# Side-chain replacements in a nanobody against a Ner DNA-binding domain protein

The target was the Ner winged helix-turn-helix DNA-binding domain-containing protein from Syntrophaceae.

Target sequence: MTPGQIKGALSDNGYTQKSLAREIRRSENSVSRTIHRQMVSDYVMRAIAERIGKPPQEVFPEYYLQPPKRSTSKVIKSRKGVPR

Starting nanobody and initial reference, numbered sequentially rather than by an antibody scheme: QVQLVESGGSLVQPGGSLRLSCAASGRTDSIKAMGWFRQAPGKEREFVAAINLSNGYTNYADSAKGRFTLSRDNTKNTVYLQMNSLKPDDTAVYYCAASTWYSIKGREDLYKYWGQGTQVTVSS

The predicted pose of the binder on its target:
Amino acid sequence: MTPGQIKGALSDNGYTQKSLAREIRRSENSVSRTIHRQMVSDYVMRAIAERIGKPPQEVFPEYYLQPPKRSTSKVIKSRKGVPR
Amino acid sequence: QVQLVESGGSLVQPGGSLRLSCAASGRTDSIKAMGWFRQAPGKEREFVAAINLSNGYTNYADSAKGRFTLSRDNTKNTVYLQMNSLKPDDTAVYYCAASTWYSIKGREDLYKYWGQGTQVTVSS
């Protein structure tokens, strides 16, 4: 999602960057920088996604995509890769 | 692990009012939003309204705007749907739903827990 799309989706769910920052105990600046891709924070990205109602892979695809190391059929659905 | 119990469904005349209640019990600390869906006979279940339990922000379907009001109890996991100016088209089973997401979008896949439903009938 673009920064504008993220801000709009937060607003649709009753959140400003300030009110989100307060709720997750982070600075407003950290929230703003995360939205604008000027900072990478897994915690803040997941918090944004939770409030939008989308997985973080949809909101921030560039940070949650990983190149396949080796594709195996038994772990296609697993992201952790620990079968036992 | 969360149970939702609806109440207040009844038979009312067109133009009448009704208040639905939904009480959540169990592991209610995981619930972030609550809302209402409805299903009329032969129709798909549709979104009515939802409330963010943290900040009190609400979202209404177009069919509910201006007629229905969703509210929450301050300290409890109970929500109320005040339905005014009821029409025959509002006849449905009304389902309470609860989400572990803070989002109040009307997507059914956001809502993990569902009540049994309460019948609302608006008949002249």

All structures and outcomes here were predicted by computation, and none was measured.

## Step 1: Arg107 to Tyr

The nanobody's Arg107, in CDR3, hydrogen-bonded to the backbone of target Gly53 and lay near the similarly charged target Lys54. With Tyr in its place, predicted recognition of the target was far poorer. The variant had no reliable pose and was dropped. Arginine's flexible reach to the backbone may have mattered more than the nearby repulsion.

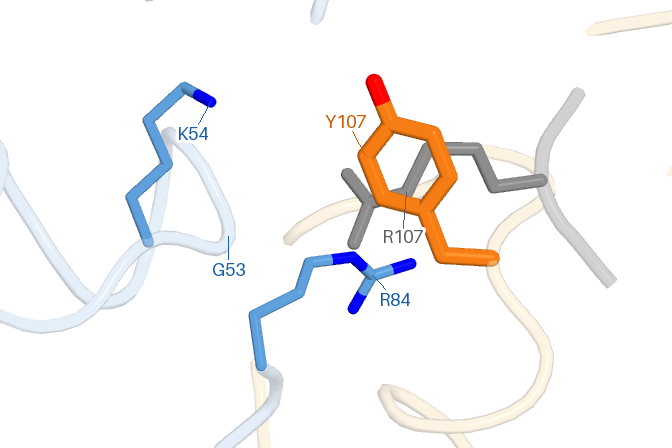
Arg107 to Tyr, with the old side chain in gray, the new one in orange, and target Gly53, Lys54 and Arg84 in blue. Only one of the repeated predictions is pictured each time, with dashes for its possible hydrogen bonds; the text counts only contacts that most of the models share.

## Step 2: Leu110 to Trp

Leu110 of CDR3 rested against Gly53 in a target loop. With Trp there, predicted binding went down sharply, and the reference stood. No convincing complex emerged. Glycine lets a partner approach the backbone closely, perhaps leaving too little room for a large double ring.

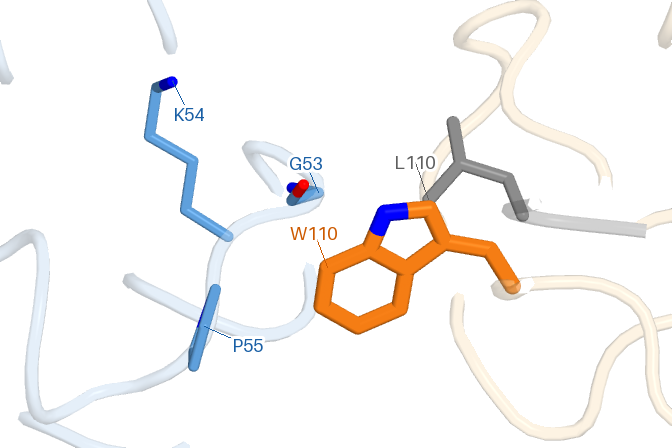
Leu110 to Trp, shown with target Gly53, Lys54 and Pro55.

## Step 3: Asn55 to Asp

In CDR2, Asn55 formed a hydrogen bond with the backbone of target Gly14. The Asp mutant looked like a major setback for modelled binding and was discarded. Its placement was uncertain. Aspartate has nearly the same shape as asparagine, so the added charge or the loss of a hydrogen-bond donor was the likely cause.

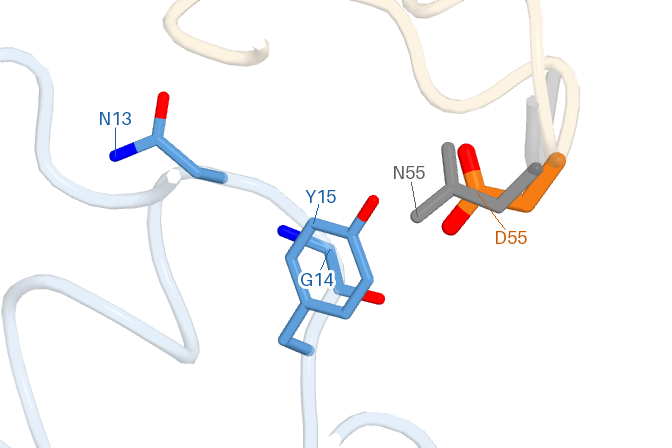
Asn55 to Asp, laid onto the earlier design's pose, with target Asn13, Gly14 and Tyr15.

## Step 4: Trp101 to Asp

The ring of Trp101, in CDR3, lay across target Glu50, Gly53 and Lys54. Changing it to Asp hurt predicted binding, so Trp stayed. The variant could not be placed with confidence. A short acid probably could not cover the same surface, and Glu50 may have repelled it.

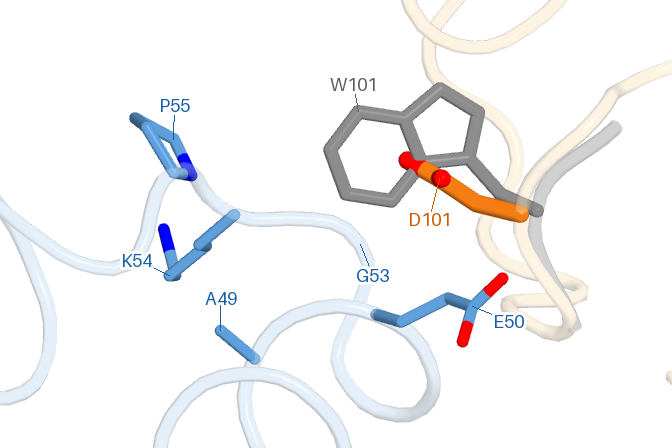
Trp101 to Asp, shown with target Ala49, Glu50, Gly53, Lys54 and Pro55.

## Step 5: Tyr102 to Phe

Tyr102 of CDR3 leaned on Glu50 and Arg51 in a target helix, and its backbone hydrogen-bonded to that of Glu50. The computed interaction was essentially unaffected by Phe, and the reference was unchanged. Phe preserved both the packing and the backbone bond, suggesting that the tyrosine hydroxyl contributed little.

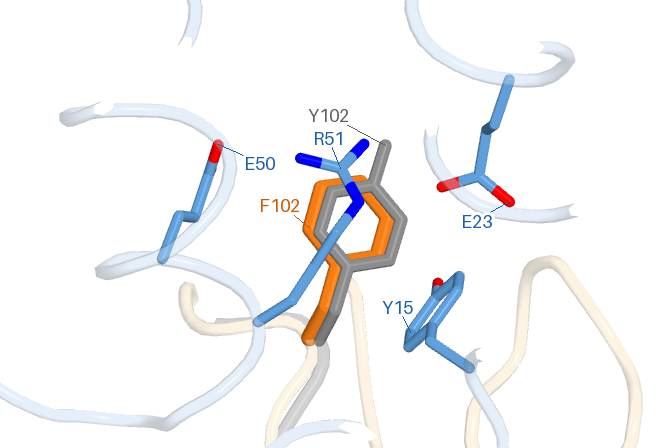
Tyr102 to Phe, shown with target Tyr15, Glu23, Glu50 and Arg51.

## Step 6: Tyr102 to Trp

Trp was next tried in place of the nanobody's Tyr102, against target Glu50 and Arg51. Predicted recognition remained about the same, and Tyr was retained. Trp kept the existing contacts, while nanobody Lys32, in CDR1, gained a salt bridge to Glu50. The site apparently had room for a larger ring, but neither that nor the new bridge brought a net benefit.

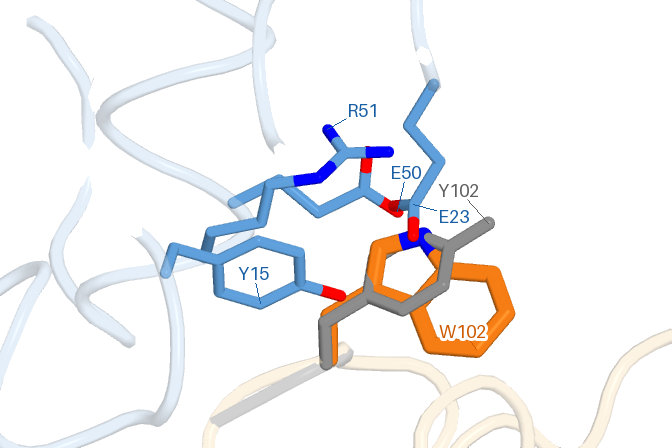
Tyr102 to Trp, shown with target Tyr15, Glu23, Glu50 and Arg51.

## Step 7: Tyr102 to Asp

This replacement put an acid where the ring of nanobody Tyr102 met target Glu50 and Arg51. Modelled binding fell steeply, and the variant was set aside. It yielded no trustworthy pose. Although Asp could in principle pair with Arg51, lost nonpolar packing and repulsion from Glu50 plausibly outweighed any attraction.

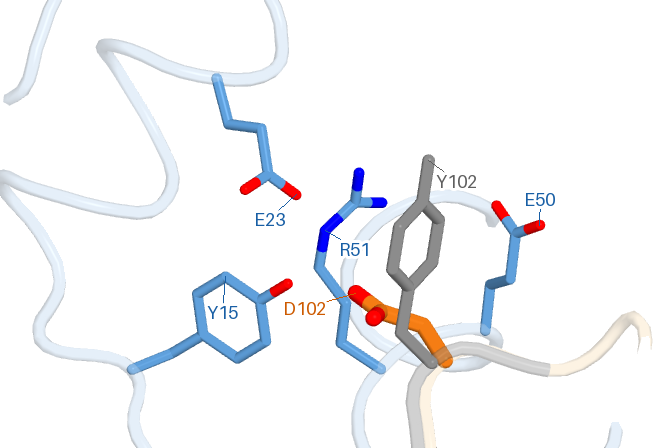
Tyr102 to Asp, overlaid on the earlier design's pose, with target Tyr15, Glu23, Glu50 and Arg51.

## Step 8: Tyr57 to Arg

Tyr57 of CDR2 covered target Asn13 and Gly14, where a helix gives way to a loop. In the predictions, the Arg mutant looked like a move backward, and it was not kept. Its binding arrangement was unresolved. A flat ring may have suited this surface better than a mobile, charged chain.

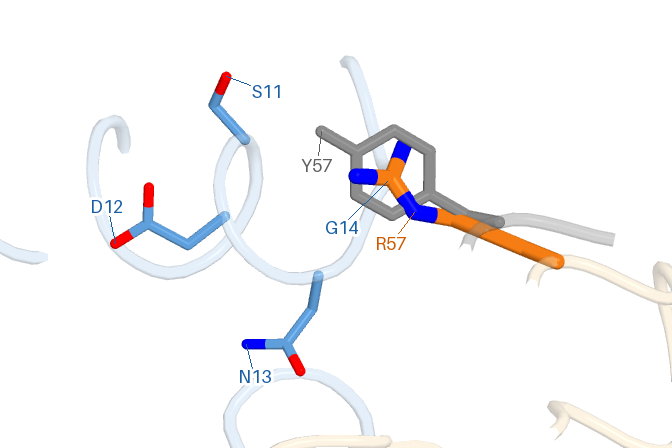
Tyr57 to Arg, shown with target Ser11, Asp12, Asn13 and Gly14.

## Step 9: Arg107 to Gln

Nanobody Arg107, bonded to the backbone of target Gly53 and close to Lys54, was now replaced with neutral Gln. The change weakened predicted binding, though less than Tyr had, and Arg remained. Again there was no dependable pose. Both replacements removed the like-charge pairing without benefit, which suggested that arginine's length and hydrogen-bonding tip were worth that cost.

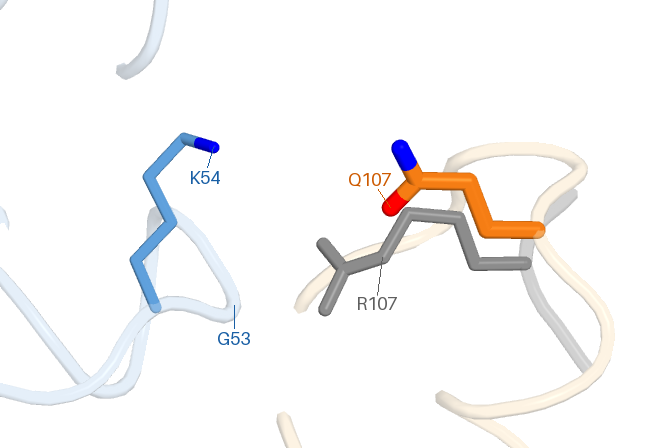
Arg107 to Gln, shown with target Gly53 and Lys54.

## Step 10: Ser103 to Arg

Ser103 of CDR3 hydrogen-bonded to target Asn13 and to the backbone of target Ile52. The modelled interaction suffered with Arg in its place, leaving the reference as it was. No clear pose was found. A long, charged side chain was unlikely to reproduce the way a small hydroxyl linked these parts of the target.

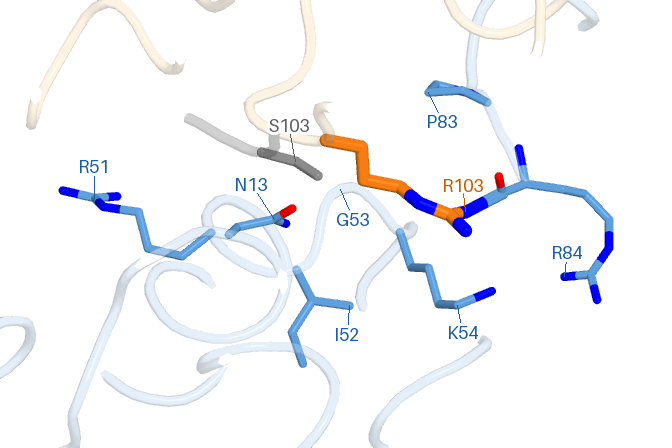
Ser103 to Arg, with target residues including Asn13, Arg51, Ile52 and Gly53.

## Step 11: Tyr102 to Leu

Here a branched aliphatic side chain replaced nanobody Tyr102 against target Glu50 and Arg51. Predicted recognition was better in the Leu variant, which became the reference.

Leu retained the packing and the backbone bond to Glu50. Elsewhere in the nanobody, Lys32 formed a salt bridge with Glu50, Asn55 now hydrogen-bonded to target Tyr15, and Ser54 lost its hydrogen bond to target Glu23. The smaller nonpolar group may have let the loops settle more favorably. The Lys32 bridge alone was an unlikely explanation, since it had also appeared with Trp.

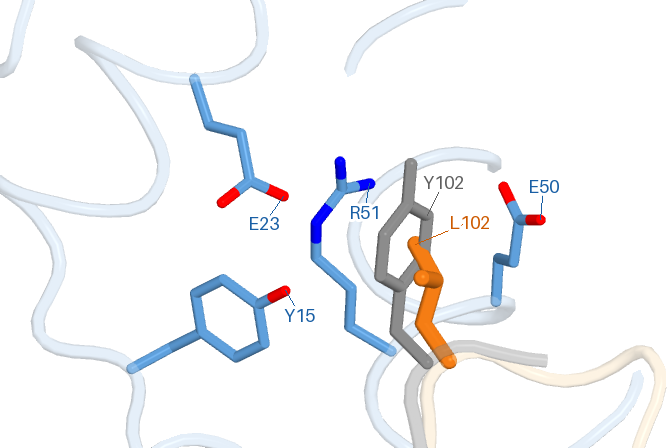
Tyr102 to Leu, shown with target Tyr15, Glu23, Glu50 and Arg51.

## Step 12: Asn55 to Asp alongside Leu102

In the new reference, nanobody Asn55 hydrogen-bonded to target Tyr15. When Asp was tried in this setting, computed binding dropped heavily, and Asn was kept. The pose was again unreliable. Similar results in both backgrounds suggested that the position needed a neutral amide, or at least tolerated negative charge poorly.

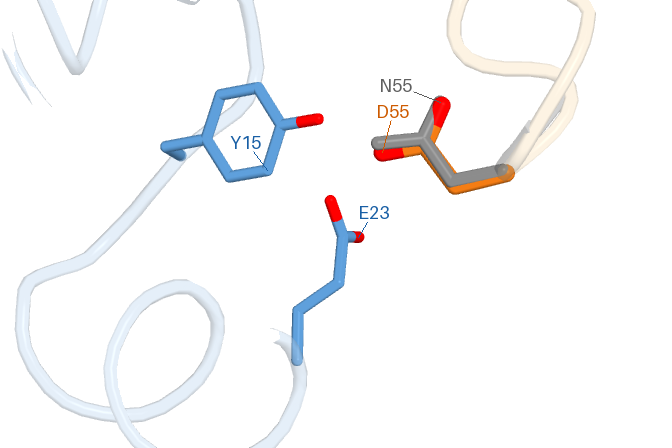
Asn55 to Asp, superimposed on the earlier design's pose, with target Tyr15 and Glu23.

## Step 13: Ser103 to Thr

This replacement added a methyl group to nanobody Ser103, which linked target Asn13 and the Ile52 backbone. The Thr mutant looked far worse for predicted binding and was abandoned. It could not be positioned reliably. Together with the Arg result, this suggested a tightly constrained site, where branching close to the backbone might be especially disruptive even with the hydroxyl preserved.

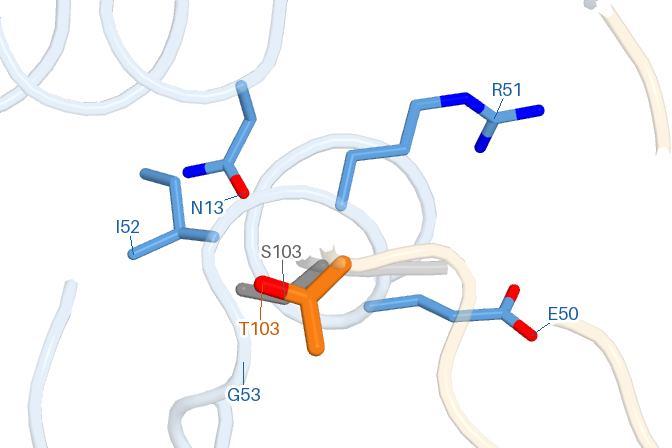
Ser103 to Thr, laid onto the earlier design's pose, with target Asn13, Glu50, Arg51, Ile52 and Gly53.

## Step 14: Ile104 to Ser

Ile104 of CDR3 pressed against target Asn13 and hydrogen-bonded to it through its own backbone. The change to Ser hurt modelled binding and was not carried forward.

Ser only grazed Asn13. Nanobody Asn55 traded its hydrogen bond to target Tyr15 for simple packing, and nanobody Tyr57 gained contact with target Asp12. Nonpolar bulk at position 104 seemed necessary to hold this stretch of CDR3 against Asn13.

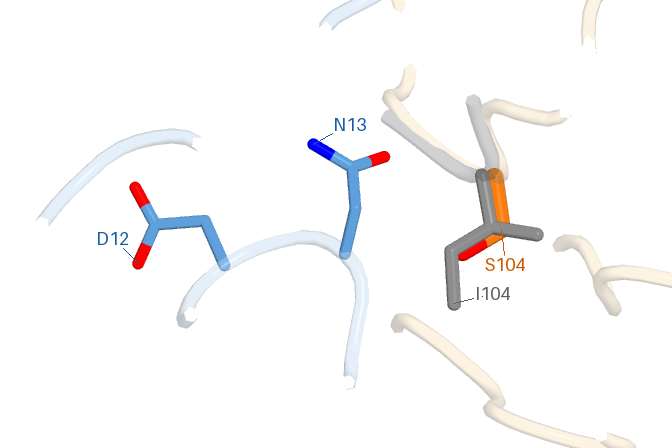
Ile104 to Ser, shown with target Asp12 and Asn13.

## Step 15: Ser54 to Arg

Ser54 of CDR2 had made only marginal contact with target Glu23 since Leu102 was adopted. The predicted interaction benefited from Arg, and this variant became the reference.

Arg54 lay along Glu23 and formed a salt bridge with it. Its length and positive charge probably restored a connection that serine could no longer make, outweighing the proximity of target Arg51.

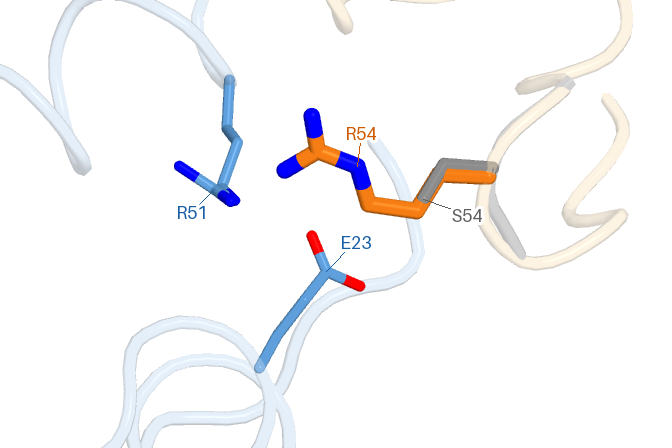
Ser54 to Arg, shown with target Glu23 and Arg51.

## Step 16: Ile104 to Val

Nanobody Ile104, with its packing and backbone bond to target Asn13, was shortened by one carbon to Val. Predicted recognition was better, and the replacement joined Arg54 and Leu102 in the reference.

Val made the same contacts as Ile, so these did not explain the gain. Unlike Ser, it remained branched and nonpolar, and it may simply have fitted more comfortably.

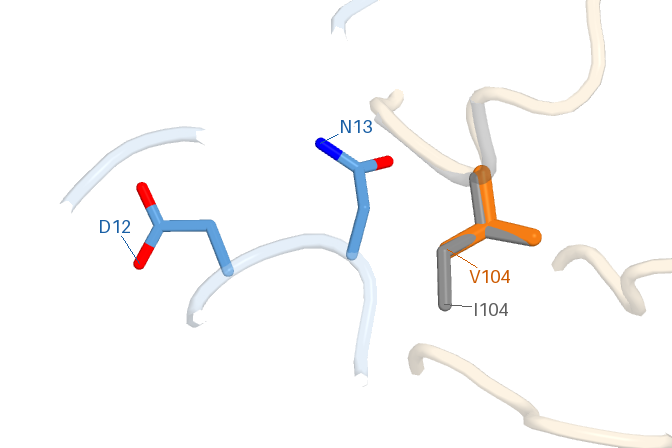
Ile104 to Val, shown with target Asp12 and Asn13.

## The resulting design

The best design combined Ser54 to Arg, Tyr102 to Leu and Ile104 to Val. Its predicted binding was far better than that of the starting nanobody, and its interface was modelled with confidence.

Final sequence: QVQLVESGGSLVQPGGSLRLSCAASGRTDSIKAMGWFRQAPGKEREFVAAINLRNGYTNYADSAKGRFTLSRDNTKNTVYLQMNSLKPDDTAVYYCAASTWLSVKGREDLYKYWGQGTQVTVSS

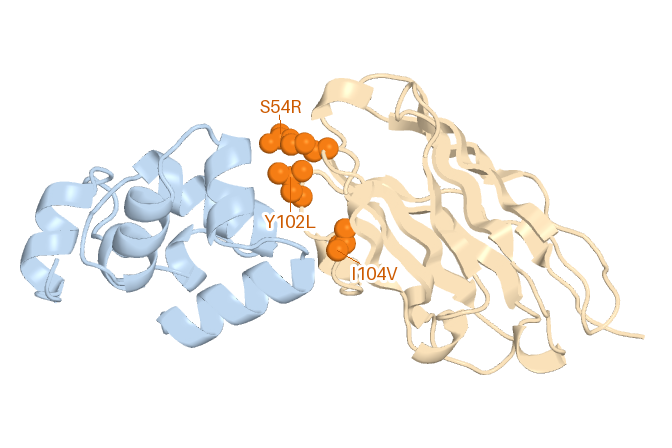
The whole final complex, with the target in pale blue, the nanobody in pale orange and the changed side chains as orange spheres.

## What the predictions favored for this target

CDR3 carried much of the interface. The predictions favored a broad ring at Trp101 over target Glu50 and Gly53 through Pro55, and a nonpolar side chain at position 102 against target Glu50 and Arg51, with Leu ahead of the aromatics. They also favored small, polar Ser103 between target Asn13 and Ile52, compact, nonpolar Val104 on Asn13, and both Arg107 and Leu110 at target Gly53.

In CDR2, the preferred residues were long, positive Arg54 for target Glu23, neutral Asn55 for target Tyr15, and aromatic Tyr57 over target Asn13 and Gly14. Nanobody Asn52 also hydrogen-bonded to Tyr15, while nanobody Lys32 and Lys105 formed salt bridges with target Glu50 and Asp12, respectively. These three residues were never replaced, so their importance was untested.

On the nanobody, the predictions argued against Asp at 55, 101 or 102, anything larger than Ser at 103, Ser at 104, Arg at 57, Trp at 110, and giving up Arg107 merely to relieve a like-charge pairing. Overall, they favored preserving the close polar contacts, using modestly sized nonpolar groups at 102 and 104, and placing positive charge where it could reach an acid on the target.